# A helical minibinder against a Rhizobium gamma-glutamylcyclotransferase family protein

The starting design is a 68-residue minibinder that rests its second, third and fourth helices on a gamma-glutamylcyclotransferase family protein from Rhizobium rhizogenes.

Target: MILVVRREIPQMNHDNQIVFVYGTLKRGFANHDILTNARYAGTAVTMDPYPLIISESWNVPVVVDEVGSGYRVEGELFSVPLLDLKIMDEFEDVGRTQGYIRKRIVVEIVSGDQLTAWIYMKLREQIGQIKSDFLRAYPAINDYVPESLRGTA

Starting binder: MRDELEYYINAFRNAEDPEDAFSDFRKLLEFVEENGLEEELAYSPEMIDLIRRYKYYWREYKYLKRRR

Backbone model:
Amino acid sequence: MILVVRREIPQMNHDNQIVFVYGTLKRGFANHDILTNARYAGTAVTMDPYPLIISESWNVPVVVDEVGSGYRVEGELFSVPLLDLKIMDEFEDVGRTQGYIRKRIVVEIVSGDQLTAWIYMKLREQIGQIKSDFLRAYPAINDYVPESLRGTA
Amino acid sequence: MRDELEYYINAFRNAEDPEDAFSDFRKLLEFVEENGLEEELAYSPEMIDLIRRYKYYWREYKYLKRRR
């Protein structure tokens, strides 16, 4: 993670935001290309446990905003400019009925230090019956169906 | 500076195929970053509209790449 810890504006300056990703945005996963201007800042785990589930229709990994259930979720940190965060919001349909919410959580990095990072999750109300096991990490070998393939013959 | 920003916006807006649109949007983002314009544009309705267009072309670009 890189922060402008010294003054020498530019102040809010480059507006770098720390995002914790746990699913298809991880390096080597299907949607990582969305993070065009992101800088990888290492691995992390959520400080609190959350359910990480796989949706049935398209095998989409989803963290559910139900703190205290599931496991400490493993993922990756990226530093992104503010505009890239807005791009991510649009890709995750933030503000739409079926979309993700974006909120801040605390994560722990390899050193044991704690950081606040953005995460995309869904509210419990957006999730029907949970029939999958809870995961600690979204695996590299998976059955995810990219959005581009969800309506083609 | 302002004329240059509008150049990149118009290049993206007028792109005729997904590959050019994708490339032009990335150039726009690079220009914005190099000039510290992120905060000023992050909440602009025009930029939000451009981001939505980018999402559309990103899907088209990924689809075309897979068919090859």

All structures here are computer models, and the effects on binding are predicted by evaluating them, not measured.

The binder gathers around one target helix, which presents L82, L83, K86, I87, E90 and F91. Binder F25, L29, A42, M47, I51 and Y54 cover much of its nonpolar surface. Further along helix 4, the binder's W58 meets target I34 and F91, while its R52, K55, R59 and K62 form salt bridges with target E90, D93, E147 and D33, respectively.

Every mutation is in the binder, and each mutant is compared with its parent, the best design so far.

## Helices 3 and 4 on the target surface

What happens when helix 4 receives K55F/W58Y/K62E?

Prediction: These mutations are expected to reduce affinity sharply. In the parent, K55 hydrogen-bonds to the backbone of target E90 and pairs with D93, W58 lies against I34 and F91, and K62 pairs with D33. The mutant cannot be placed reliably on the target. Losing both lysines and putting an acid near D33 could be costly, but the three effects cannot be separated.

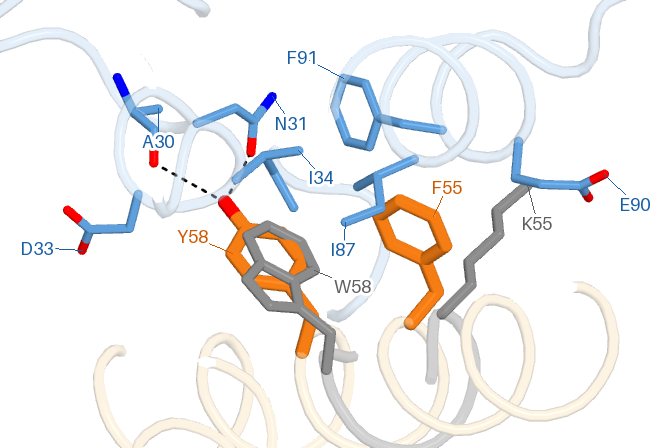
K55F and W58Y near target I34, E90 and F91, with old side chains in gray, new ones in orange and target residues in blue. In every panel, a dashed line is a polar contact in that particular model; the text follows the consensus of the predictions, so the two can differ.

What does A42D do in helix 3?

Prediction: A large reduction in affinity is expected. The alanine's methyl group rests on target L82, and with aspartate the model finds no dependable binding arrangement. This is probably a snug, nonpolar spot, poorly suited to a larger, charged group.

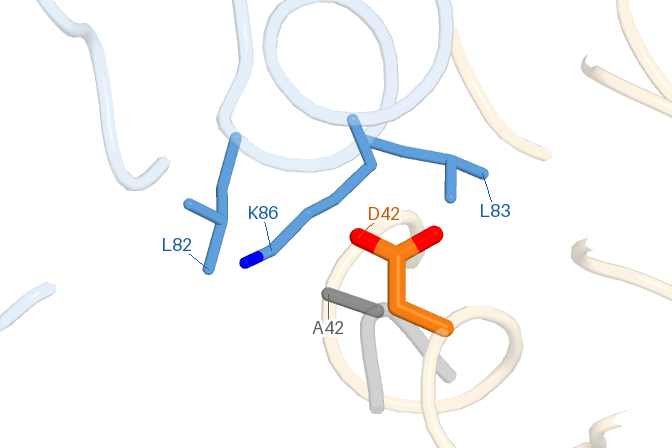
A42D near target L82, L83 and K86, with the mutant laid onto the parent's pose.

How about E39Q, a turn earlier?

Prediction: Affinity is expected to stay about the same. E39 touches target L82 and makes a backbone hydrogen bond with D15, although their negative charges sit close together. Glutamine removes that repulsion but only grazes both residues, and binder R59 loses its packing against E147. Gains and losses may cancel, and the starting design remains the parent.

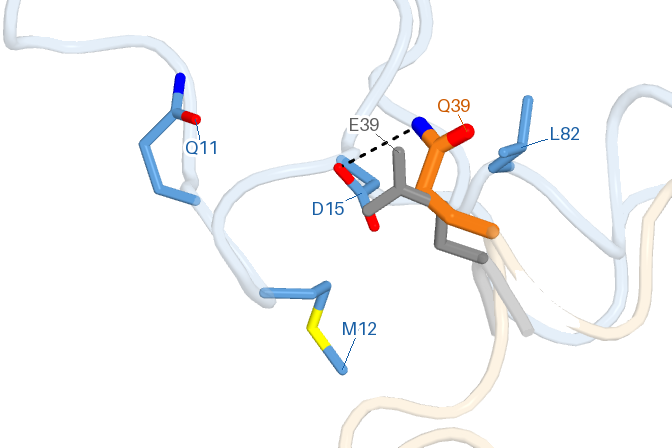
E39Q beside target D15 and L82.

## Helix 2 and the edges of the site

What follows from reversing a charge on helix 2 with E33R?

Prediction: This is expected to enhance affinity. The glutamate hardly reaches target N37 and P81, whereas arginine lies against N37 and hydrogen-bonds to its backbone. Its length and its hydrogen-bond donors plausibly let it engage a loop that glutamate cannot. E33R is carried forward.

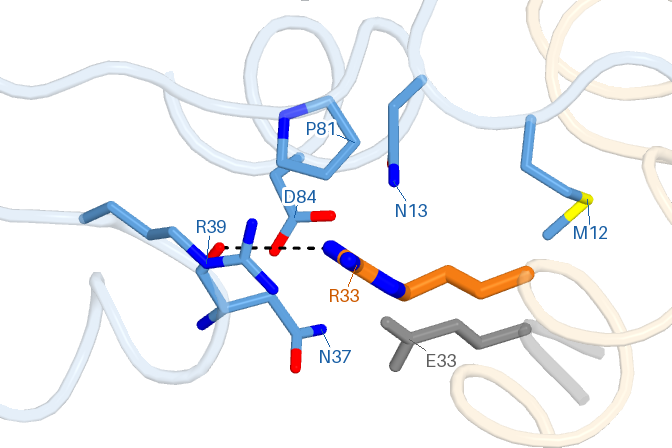
E33R near target N37, P81 and D84.

And if D3E/R59H is added?

Prediction: The pair is expected to enhance affinity as well. Position 3, in helix 1, has no lasting target contact with either acid. In this parent R59 merely leans on target E147, while histidine keeps that contact and adds a hydrogen bond. That is the likelier explanation, though it is not isolated, and both mutations join the parent.

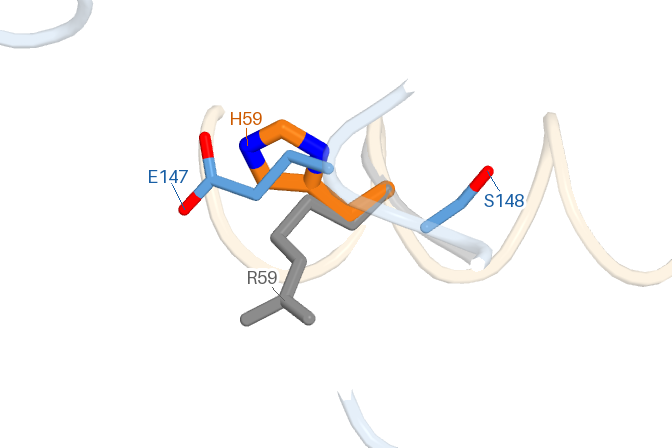
R59H beside target E147 and S148.

## Around helix 3 and target L82 and L83

How does the binder fare with G36V/A42Y?

Prediction: Affinity is expected to be greatly reduced. Loop residue 36 goes from brushing target M12 to touching L3, and tyrosine at 42 reaches L83 as well as L82. The binder shifts: its V32 and R33 gain contacts, but E38, Y43 and R52 lose their packing against target L83, L82 and E90. The bulky ring may displace the binder, or the loop may need glycine's flexibility.

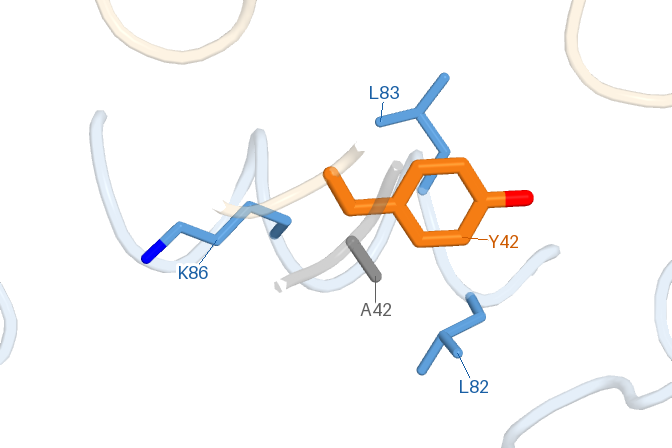
A42Y near target L82, L83 and K86.

What is the effect of E39R?

Prediction: Little change in affinity is expected. E39 now only skims target Q11 and L82. Arginine forms a salt bridge with D15, while binder Y43 comes away from L82. An ion pair at this edge may be worth little, and the parent is kept.

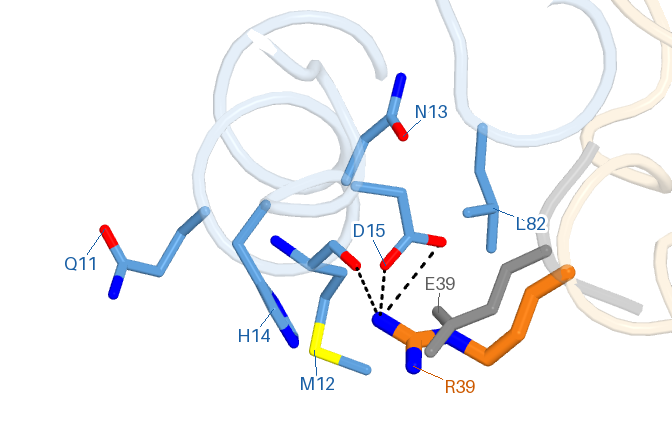
E39R near target Q11, D15 and L82.

What about E39L/Y54M?

Prediction: This mutant is expected to reduce affinity substantially. Leucine at 39 stays as peripheral as the glutamate, just grazing target N13 and L82. In helix 4, Y54 lies against target F91, whereas methionine meets I34 instead, and binder E38 loses L83. Since 39 has tolerated other replacements, the lost aromatic ring is the stronger suspect.

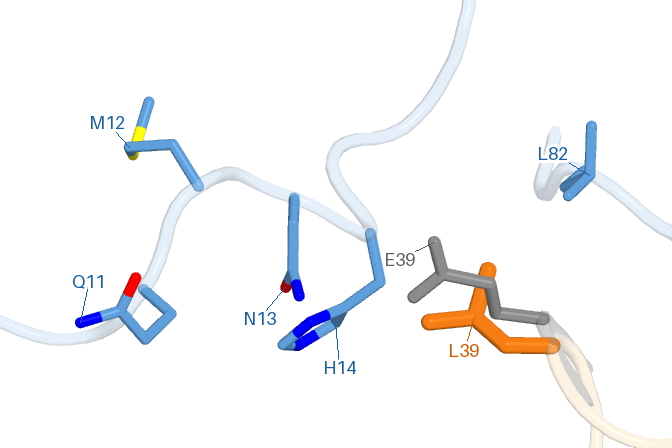
E39L near target N13 and L82.

How do the conservative mutations V32I/L41V play out?

Prediction: They are expected to leave affinity essentially unchanged. V32 in helix 2 and L41 in helix 3 both sit at the fringe of target L83. Isoleucine's extra carbon closes the gap, valine at 41 stays marginal, and binder I51 gains contact with K86. The added packing brings no net benefit, so neither mutation is adopted here.

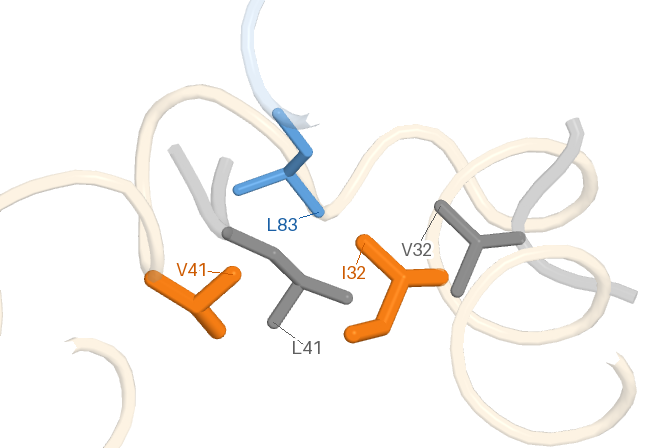
V32I and L41V beside target L83.

Where does L41M/Y54N take the design?

Prediction: Reduced affinity is expected. Methionine reaches target L83 better than leucine does, but the short, polar asparagine gives up Y54's contact with F91 and finds no steady replacement. Elsewhere, binder A42 gains L83, E38 loses it, and K55 hydrogen-bonds to the F91 backbone. The gains apparently fail to make up for the tyrosine.

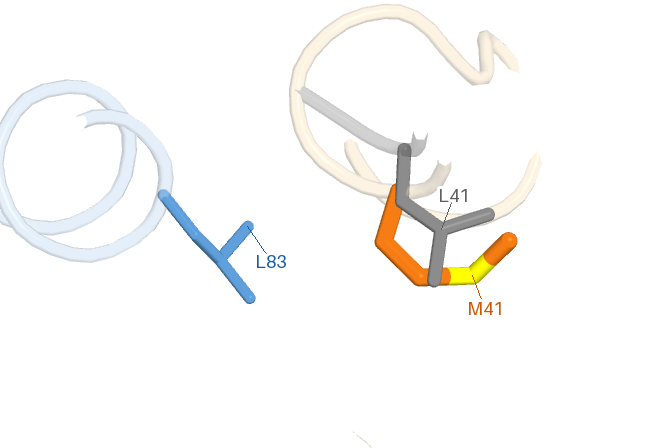
L41M beside target L83.

What comes of A42G/Y54L?

Prediction: The expected result is a steep reduction in affinity. Glycine removes the methyl group facing target L82, and leucine replaces the ring facing F91. No trustworthy complex emerges. Either mutation could be responsible, and glycine may also loosen helix 3.

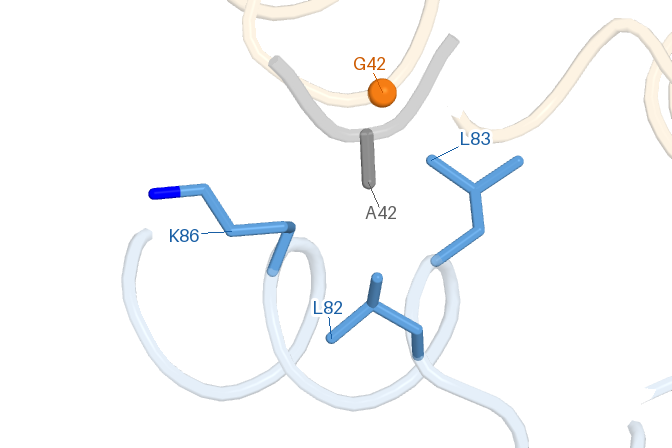
A42G near target L82, L83 and K86.

## Helix 4 and the target's central helix

What should we expect from V32I/K55V/R67L?

Prediction: Together they are expected to enhance affinity. I32 again settles against target L83, and position 67 stays clear of the target. Valine at 55 still touches E90, but gives up the lysine's backbone hydrogen bond, its F91 contact and its salt bridge with D93.

Neighboring binder residues adjust: Y54 moves from target F91 to I87, R33 gains P81 and I51 gains K86, while L29 loses I87 and Y43 loses L82. These exchanges offer no clear cause, but they show that the lysine's polar bonds are dispensable in this setting. All three mutations are carried forward.

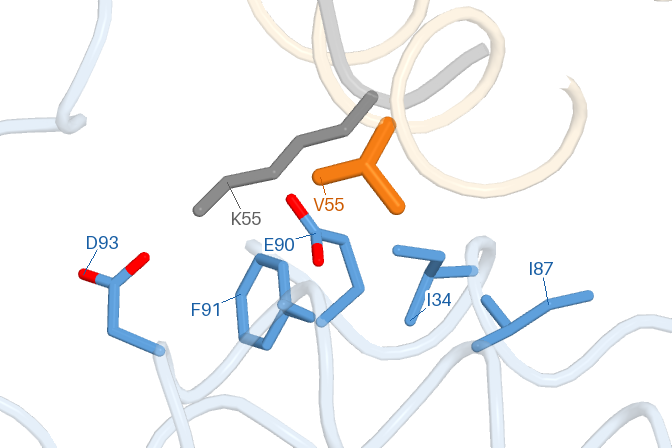
K55V near target E90, F91 and D93.

What happens with R52L/H59F on the same helix?

Prediction: Affinity is expected to be severely reduced. R52 forms a salt bridge with target E90, and H59 touches F91 and hydrogen-bonds to E147. Neither nonpolar replacement can make those polar bonds, and the model no longer places the binder convincingly. At least one of the two acids probably needs its polar partner.

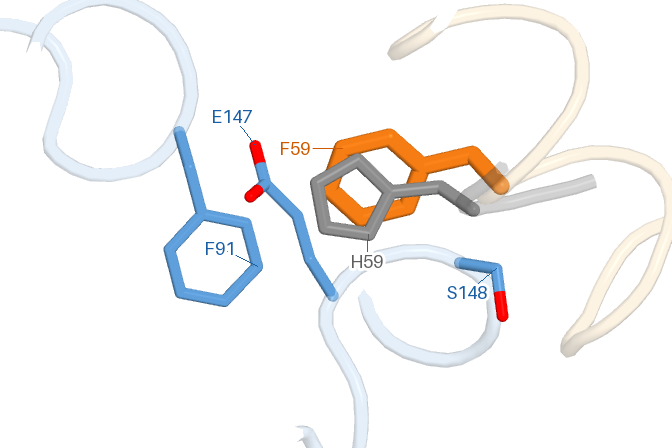
H59F near target F91, E147 and S148, with the mutant laid onto the parent's pose.

How does the nonpolar patch respond to A42V/M47L/Y54M?

Prediction: This combination is expected to reduce affinity by a wide margin. Valine extends position 42 from target L82 to L83 and K86, while leucine at 47 largely loses methionine's hold on L83. M54 touches I87 as the tyrosine does, and binder R33 gains a salt bridge with D84. The contacts alone do not explain so large a loss, though crowding at 42 or the missing ring at 54 would fit the earlier mutants.

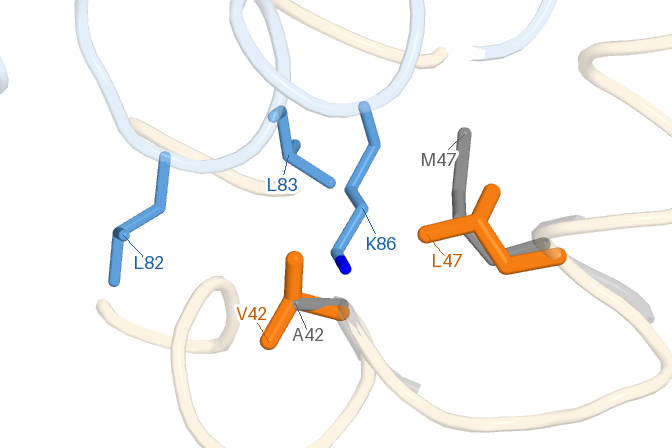
A42V and M47L near target L82, L83 and K86.

## The rim and the binder's own surface

What does E39R do in the current parent?

Prediction: Affinity is expected to hold roughly steady. E39 sits near the like charge of target D15, and arginine turns that repulsion into a salt bridge. Once again, charge here seems to matter little, and E39 stays.

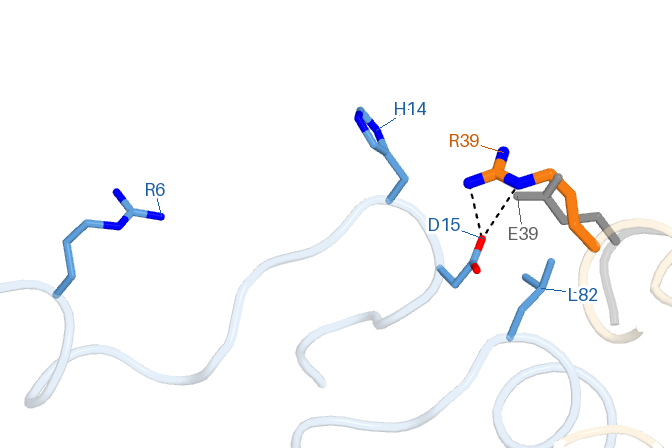
E39R near target H14, D15 and L82.

And what of F22V/K27A in helix 2?

Prediction: These mutations are expected to enhance affinity. Neither position holds a steady target contact before or after, although binder L29 regains target I87. The effect is presumably indirect, perhaps through how helix 2 settles, and cannot be assigned to either mutation. Both are kept.

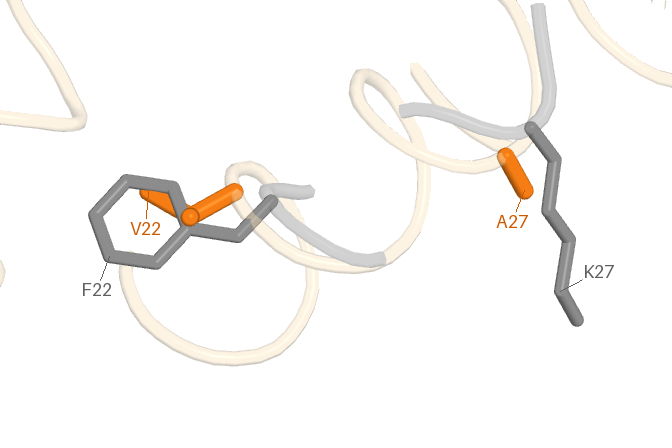
F22V and K27A, with no target residue close enough to be drawn.

## What this target wants

The best design carries D3E/F22V/K27A/V32I/E33R/K55V/R59H/R67L. It has a confidently modelled interface and is expected to bind far better than the start.

Final binder: MREELEYYINAFRNAEDPEDAVSDFRALLEFIRENGLEEELAYSPEMIDLIRRYVYYWHEYKYLKRLR

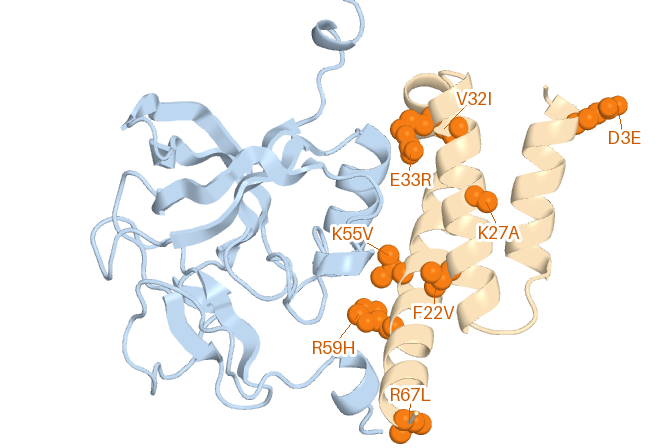
The final complex, with the target in pale blue, the binder in pale orange and side chains that differ from the start as orange spheres.

The predictions favor nonpolar cover for target L82, L83 and I87, supplied by binder F25, L29, I32, A42 and I51. They favor a small alanine at 42 and tyrosine at 54. Every mutant altering either loses predicted affinity, although only A42D is tested alone. Binder W58 adds a broad aromatic surface against target I34 and F91.

Around that center, the predictions favor polar partners for the target's acids: R52 for E90, H59 for E147, and K62 and R26 for D33. Arginine at binder position 33, reaching target N37, is the one gain traced to a single mutation. In the final model, binder Y63 and R66 also extend the interface to target L149.

Binder position 39 accepts glutamate, glutamine or arginine, and 55 can be valine in the combination tested. The predictions argue against charge or bulk at 42, removing the ring at 54, and stripping several polar partners from helix 4 at once.